# Fitting a minibinder to plant B9 domain-containing protein 1

The surface this binder covers on B9 domain-containing protein 1, from green plants, combines a face of β-strands, a neighboring helix and the loops around them. The 85-residue minibinder starts with its second helix reaching across the strands and its third lying against the target's helix.

Target sequence: MAKAEASFFTVIVTGQIEFADIPSCDNAYCKYAIVHGDDWTHLDGPEDGISQITRKTSSGPEQKLVWNFPVEVTYKATNAFGWPQLILSVYEIDAMGRDIIKGYGCVHLPIASGNFVRTVPLYKPLSASIAQQFINWATGRPAEFSNPKFPAMGEGREVTRVQSTGHASVALNVITKDMATFGYSEAKGAAVRVAI

Starting binder sequence: SNGDIKEDLEEIFEEIIEEVEEFIEEHKDDPDLKIKVEQFAIDRLFEALMEIKEEYGNDKEVLEKFPDMAEKVFEIVEELLKENQ

Predicted structure:
């Protein structure tokens, strides 16, 4: 009887963008957006947000731009392709009131239930080709475009075309429902692939 | 706004191109012009991506059209730089 089996699985995410560590930046806010594939349906919560401006609290080592800005979303999907990704951008406001982009980063939402903390490298693309790859990836362009191995490509051919600006810390709590019916065992493998 | 994605993307495209043209004119004697113009266009496109995502979320049309628009912007930037060397 098909009525007893789920026709989709559900992913519930609650978490926060905790802070960023950007040595060249004294005050900043962040924006987030979540991107996912066509077979994913947004059910609840804001898929994007803009944090408050924060400042480093004192001079010295371990200064951080602390936001603790919430990320709370719910999705349903029929397959694991196009797994949602959180895209971050960080902006500093200069003395003239202009927003200066200090870095971009992205991270897949965790593929298994649990509590996770993700260190998200922040970079500025220095070339049009790398920027295009990031944009293609962030918008879920056809499967032939792979995830830019954005800091992991430090060994790669495009290393001189990005500038590392720091990192952000994102805490994510994930609850999944009915994943076993649609690929729960794939979730274990996908966690390894996401790290790549 | 009316939320017409095509109209919004066309406005963003035209705005970015105008801003790039102005940036080139203001910096045409700068020996680092190419690098600076590319960086300017990259920053504007990323800002536009986040603004569009804020307004439309993960709308399929946005996700399909934005990367094509970005490609066109980079192509035009390259053409403009050749004209102003």
């Amino acid at each position: 009887m098909a009525k007893a089996e789920a026709s989709f699985f559900t992913v519930i995410v609650t978490g926060q963008i905790e802070f960023a560590d950007i040595p060249s930046c004294d005050n900043a806010y962040c924006k987030y957006a979540i991107v996912h594939g066509d077979d994913w349906t947004h059910l609840d919560g804001p898929e994007d947000g803009i944090s408050q401006i924060t400042r480093k609290t004192s001079s010295g080592p371990e200064q951080k731009l602390v936001w603790n800005f919430p990320v709370e979303v719910t999705y349903k999907a029929t397959n694991a392709f196009g797994w949602p990704q959180l895209i971050l951008s960080v902006y500093e406001i200069d003395a003239m009131g202009r927003d200066i982009i200090k870095g971009y980063g992205c991270v897949h939402l965790p593929i298994a239930s649990g509590n996770f903390v993700r260190t998200v490298p922040l970079y500025k693309p220095l070339s049009a080709s790398i920027a295009q790859q990031f944009i293609n990836w962030a918008t879920g362009r056809p499967a032939e475009f792979s995830n830019p191995k954005f800091p992991a490509m430090g060994e790669g051919r495009e290393v001189t075309r990005v500038q590392s600006t720091g990192h952000a810390s994102v805490a994510l709590n994930v609850i999944t429902k009915d994943m076993a019916t649609f690929g729960y065992s794939e979730a274990k493998g996908a966690a390894v692939r996401v790290a790549i | 706004s009316n939320g017409d994605i095509k109209e919004d993307l066309e406005e963003i495209f035209e705005e970015i191109i105008e801003e790039v043209e102005e940036f080139i004119e203001e910096h045409k004697d700068d020996p680092d012009l190419k690098i600076k113009v590319e960086q300017f266009a990259i920053d504007r496109l990323f800002e536009a991506l986040m603004e569009i995502k804020e307004e439309y979320g993960n709308d399929k049309e946005v996700l399909e059209k934005f990367p094509d628009m970005a490609e066109k912007v980079f192509e035009i930037v390259e053409e403009l730089l050749k004209e102003n060397q």

All structures and binding changes described here are computed predictions, not experimental observations. Mutations are always in the binder, and each variant is compared with the reference, the best design up to that point.

## Variant 1

D43F + F46Y + K60N is predicted to render the binder less potent. In the reference, binder D43 touches target I101, K60 meets target D38, and F46 sits among target Y104, P125, A131, F134 and I135. A tyrosine hydroxyl may suit that greasy pocket poorly, but the variant cannot be placed reliably, so the cause is uncertain. The starting design remains the reference.

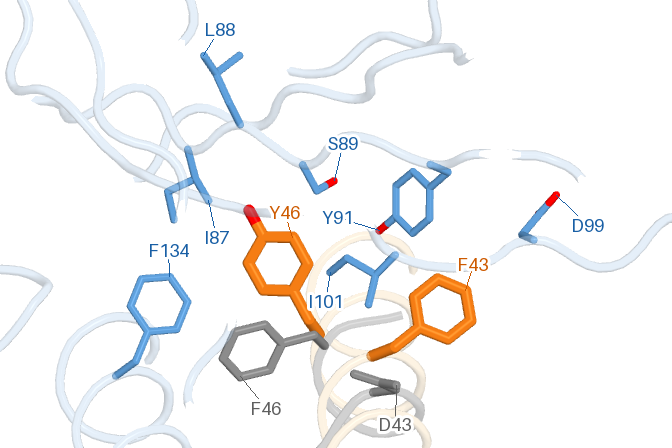
F46Y and D43F with target residues including Y91, I101 and F134; old side chains are gray, new ones orange and target residues blue. These views use one predicted model apiece and draw its polar contacts as dashes; only those that persist from model to model count as bonds in the text.

## Variant 2

The modelled outcome of I42L + L63F + F74L is a greatly destabilized complex. Binder I42 originally rests against target P125, S127 and A131, L63 against T139, and F74 against A128, A131 and Q132. The replacements are all hydrophobic, so shape may be the problem, though no dependable pose exists to check this. None is kept.

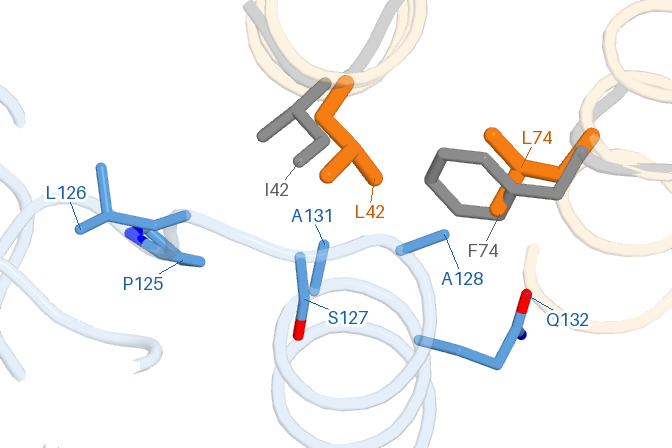
I42L and F74L, laid onto the earlier design's pose, with target P125, A128, A131 and Q132.

## Variant 3

Applied to the reference, Q39E + F46I + M50F is predicted to favor binding. In helix 2, F50 keeps the methionine's contacts with target K31, Y32 and A33 and adds I87, L88 and S89, plausibly because a broad ring covers the strands better. Binder I46 retains most of the pocket contacts, while E39 gives up a hydrogen bond to the backbone of target P125. Credit cannot be divided, and all three enter the reference.

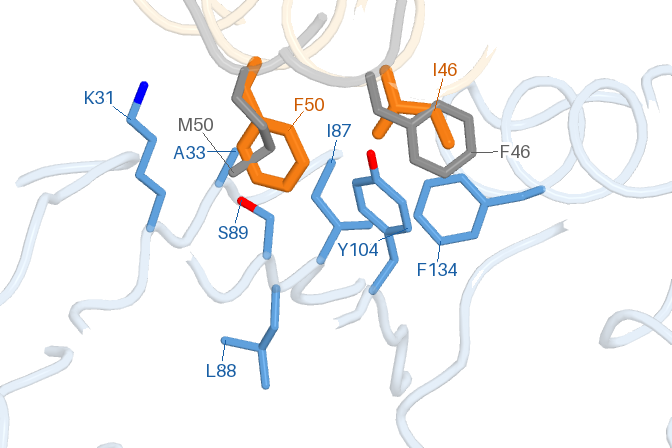
M50F and F46I with target K31, A33, I87, Y104 and F134.

## Variant 4

According to the model, D43S + P67A + A70S decreases binding. Binder S43 loses the aspartate's hydrogen bond to target Y104. In helix 3, A67 preserves the proline's contacts, and S70 gains a hydrogen bond to target Q132. Farther away, the binder loses contacts with target V35, H36 and D38. This mixed picture singles out no mutation, and the reference stands.

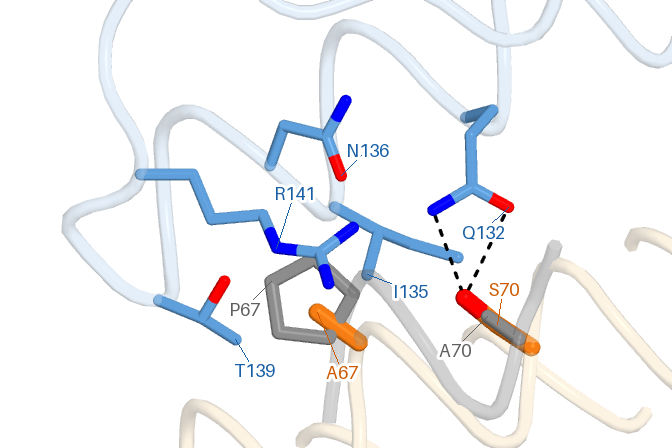
P67A and A70S with target Q132, I135, T139 and R141.

## Variant 5

Predicted binding improves after K53F + P67A + A70S. Binder F53 trades the lysine's hydrogen bond to the backbone of target I34 for contact with I87, still covering A33 and V35. Binder S70 again bonds to target Q132, while A67 loses touch with T139. An aromatic ring on this nonpolar patch is an appealing explanation, although K53F is not tested alone. All three are carried forward.

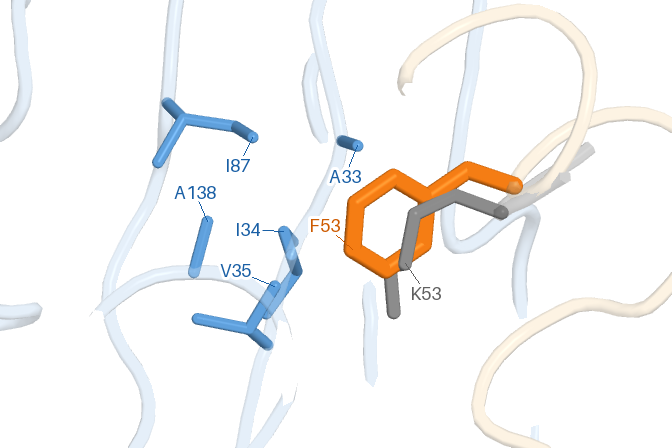
K53F with target A33, V35 and I87.

## Variant 6

The binder carrying F53R + L63Y is predicted to underperform the reference by a wide margin. Binder R53 forms a salt bridge with target E47 and a hydrogen bond to the backbone of I34, but abandons V35 and I87. Binder Y63 touches target T139, as leucine did. The new polar contacts may not repay the lost hydrophobic cover, or the tyrosine may fit badly. Both are dropped.

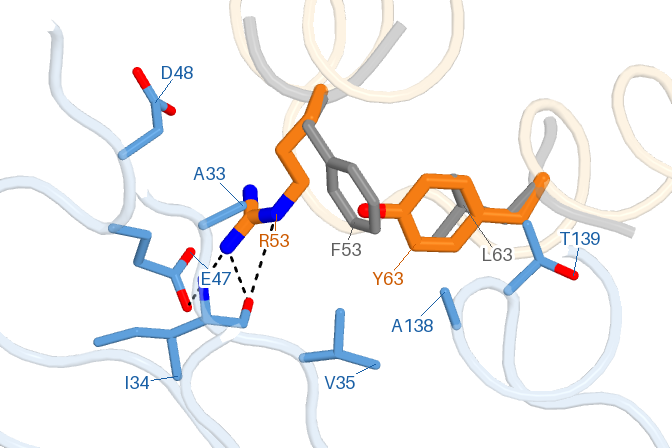
F53R and L63Y with target A33, V35, E47 and T139.

## Variant 7

E47K + V62A renders the binder more potent in the prediction. Binder E47, in helix 2, only grazed target Y91 and I101, whereas K47 forms a salt bridge with target D99. Position 62 has no persistent target contact before or after. Placing a positive charge beside an aspartate is the likelier explanation, and both mutations join the reference.

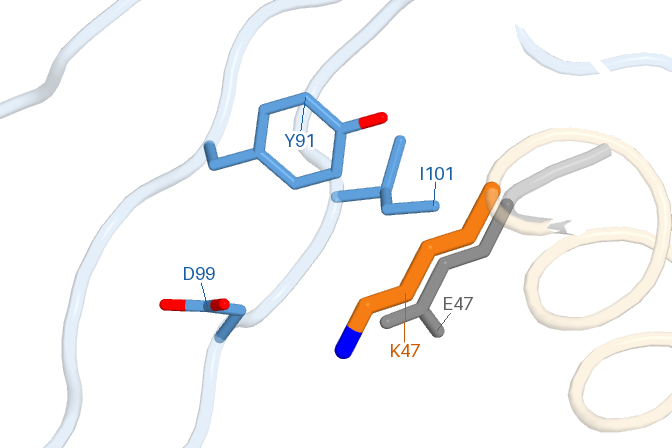
E47K with target Y91, D99 and I101.

## Variant 8

The computed outcome of L49T + F66I + F74Y is a severely destabilized complex. All three binder positions face the target's helix: L49 brushes F134, A138 and T139, F66 leans on I135, and F74 covers A128, A131 and Q132. Shrinking these side chains or making them more polar may weaken a hydrophobic seam, but the variant's pose is too uncertain to tell. The reference is unchanged.

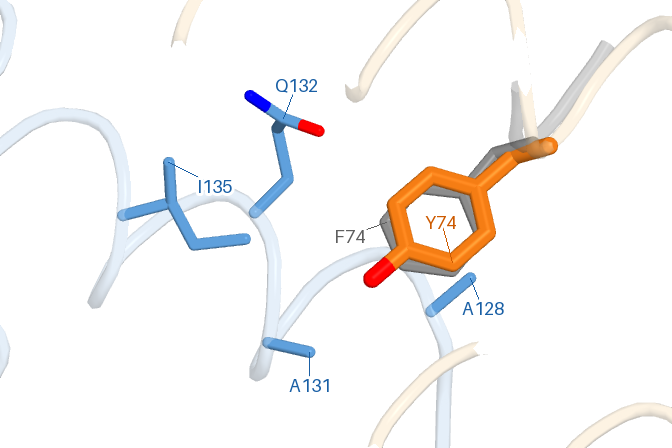
F74Y with target A128, A131, Q132 and I135.

## Variant 9

Applied to the reference, S70L strongly disfavors predicted binding. Leucine still touches target Q132 and I135 but cannot make the serine's hydrogen bond to Q132. Binder helix 2 also loses contacts with target K124, S127 and F134, suggesting that the extra bulk shifts the whole binder. Serine stays.

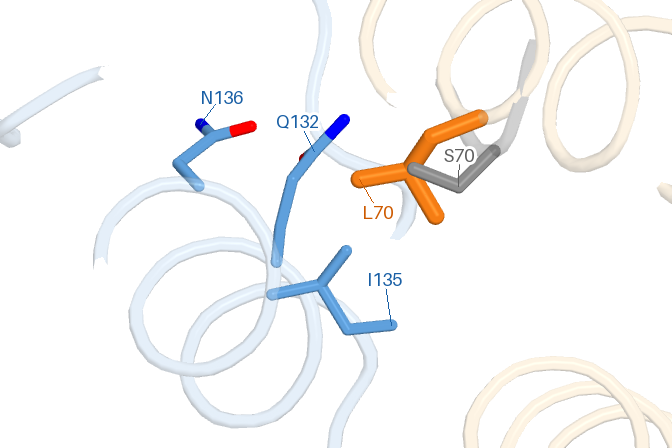
S70L with target Q132, I135 and N136.

## Variant 10

According to the model, A67G decreases binding. The backbone hydrogen bond to target Q132 survives, but contact with target R141 disappears along with the methyl group. Glycine's flexibility may also loosen binder helix 3. Alanine is retained.

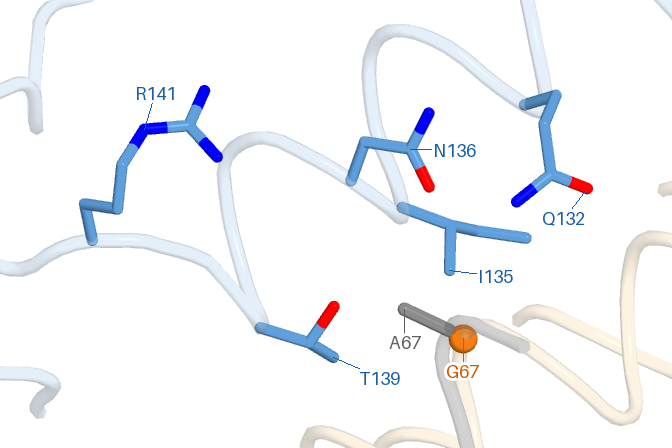
A67G with target Q132, T139 and R141.

## Variant 11

Predicted binding deteriorates sharply after I42W + D43Y + E54R. Binder W42 keeps target A131 but loses P125, S127 and A128, as if too large for the niche. Binder Y43 forfeits the hydrogen bond to target Y104 and the salt bridge with K124, while R54 switches salt-bridge partners from target K31 to D48. The blame cannot be apportioned, and none is kept.

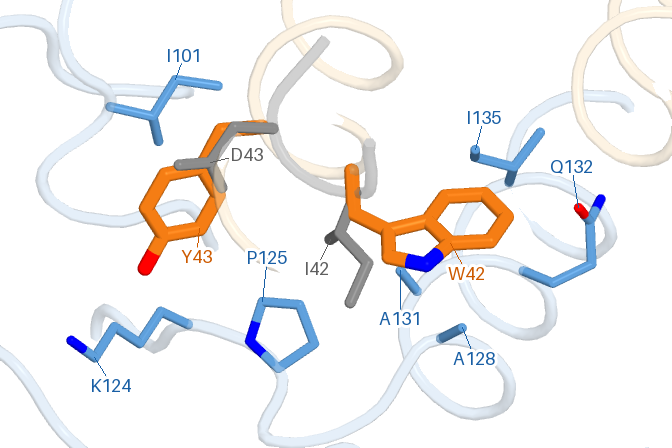
I42W and D43Y with target I101, K124, P125 and A131.

## Variant 12

The binder carrying F50Y + E54N is expected to fall far short of the reference. Binder Y50 hydrogen-bonds to the backbone of target S89 but loses L88. Binder N54 exchanges the salt bridge with target K31 for a hydrogen bond to D48. Burying a hydroxyl and removing a charge pair could each be costly. Both are discarded.

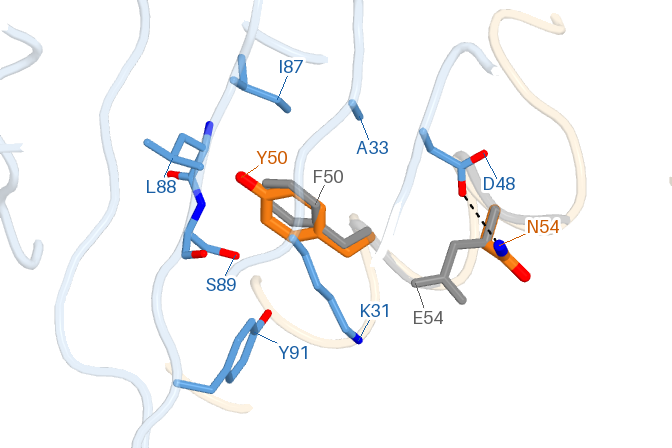
F50Y and E54N with target K31, D48, L88 and S89.

## Variant 13

K47M + L63R + A67L is predicted to render the binder far less potent. Binder M47 touches target Y91 but loses the salt bridge with D99. Binder L67 meets target N136 instead of Q132 and R141, and neighboring D68 and E71 lose their polar contacts, hinting that helix 3 is displaced. Binder R63 gains bonds to target H36 and D38, apparently without compensating. The reference holds.

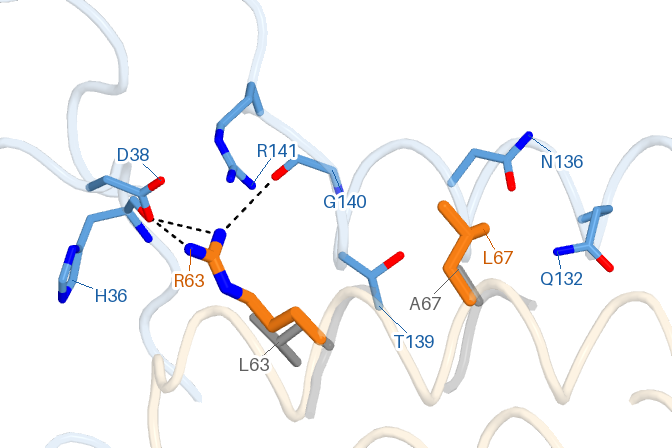
A67L and L63R with target H36, D38, Q132, N136 and R141.

## Variant 14

The modelled outcome of I46L + N58V is a less stable complex. Binder L46 keeps the isoleucine's contacts and adds target P125. In the binder's loop, V58 still touches target H36 but loses the asparagine's hydrogen bonds to target I34, H36 and E47. That lost network is the more likely cause, and neither mutation is adopted.

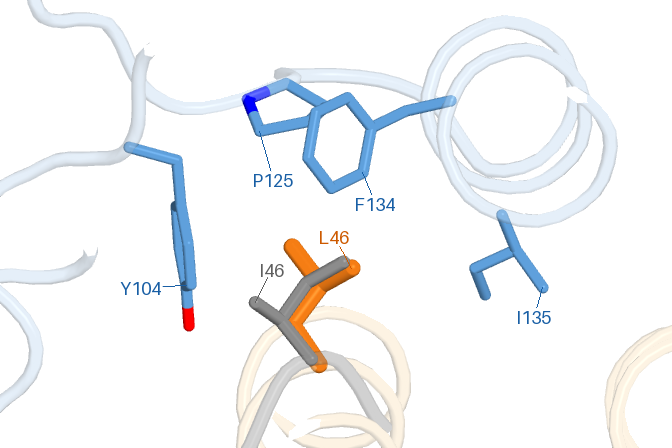
I46L with target Y104, P125, F134 and I135.

## Variant 15

Applied to the reference, D43S is predicted to favor binding. Serine gives up the aspartate's bonds to target Y104 and K124, but touches I100 and hydrogen-bonds to the backbone of I101. Binder F23 and E26, in helix 1, now reach target R98, so the smaller side chain may allow a closer approach. The same mutation belonged to the unfavorable variant 4, suggesting that its effect depends on the surrounding sequence. It is kept.

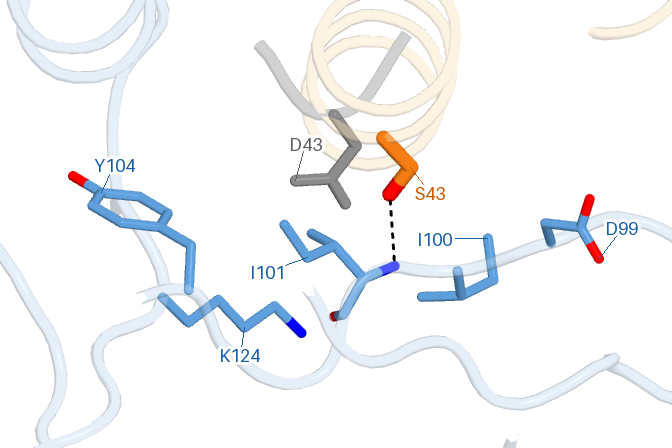
D43S with target I100, I101, Y104 and K124.

## The final design

The best design overall is variant 15, carrying Q39E + D43S + F46I + E47K + M50F + K53F + V62A + P67A + A70S. It is predicted to bind far better than the start, with a confidently modelled interface.

Final binder sequence: SNGDIKEDLEEIFEEIIEEVEEFIEEHKDDPDLKIKVEEFAISRLIKALFEIFEEYGNDKEALEKFADMSEKVFEIVEELLKENQ

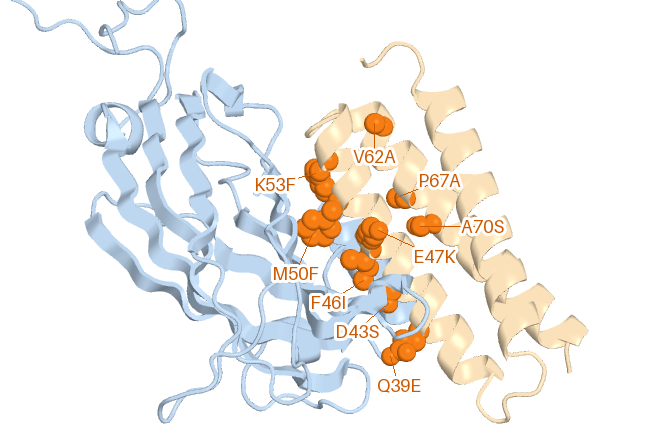
The final complex, with the target pale blue, the binder pale orange and side chains that differ from the start as orange spheres.

## What this target wants

The predictions favor a hydrophobic core: binder F50 and F53 over the strands around target A33 and I87, I46 against target Y104 and F134, and I42, L49, F66 and F74 along the target's helix. Around it, they favor a positive charge at binder 47 for target D99 and an asparagine at 58 bonding to target I34 and H36. Small side chains suit binder 43, 67 and 70: serine beside target I101, alanine beside R141 and serine beside Q132.

The predictions disfavor leucine at binder 70 and glycine at 67, both tested alone. Combined mutations also caution, less conclusively, against bulky residues at 42, 43 and 67, replacing L63, and adding hydroxyls or charges to the core, even when these make new hydrogen bonds or salt bridges.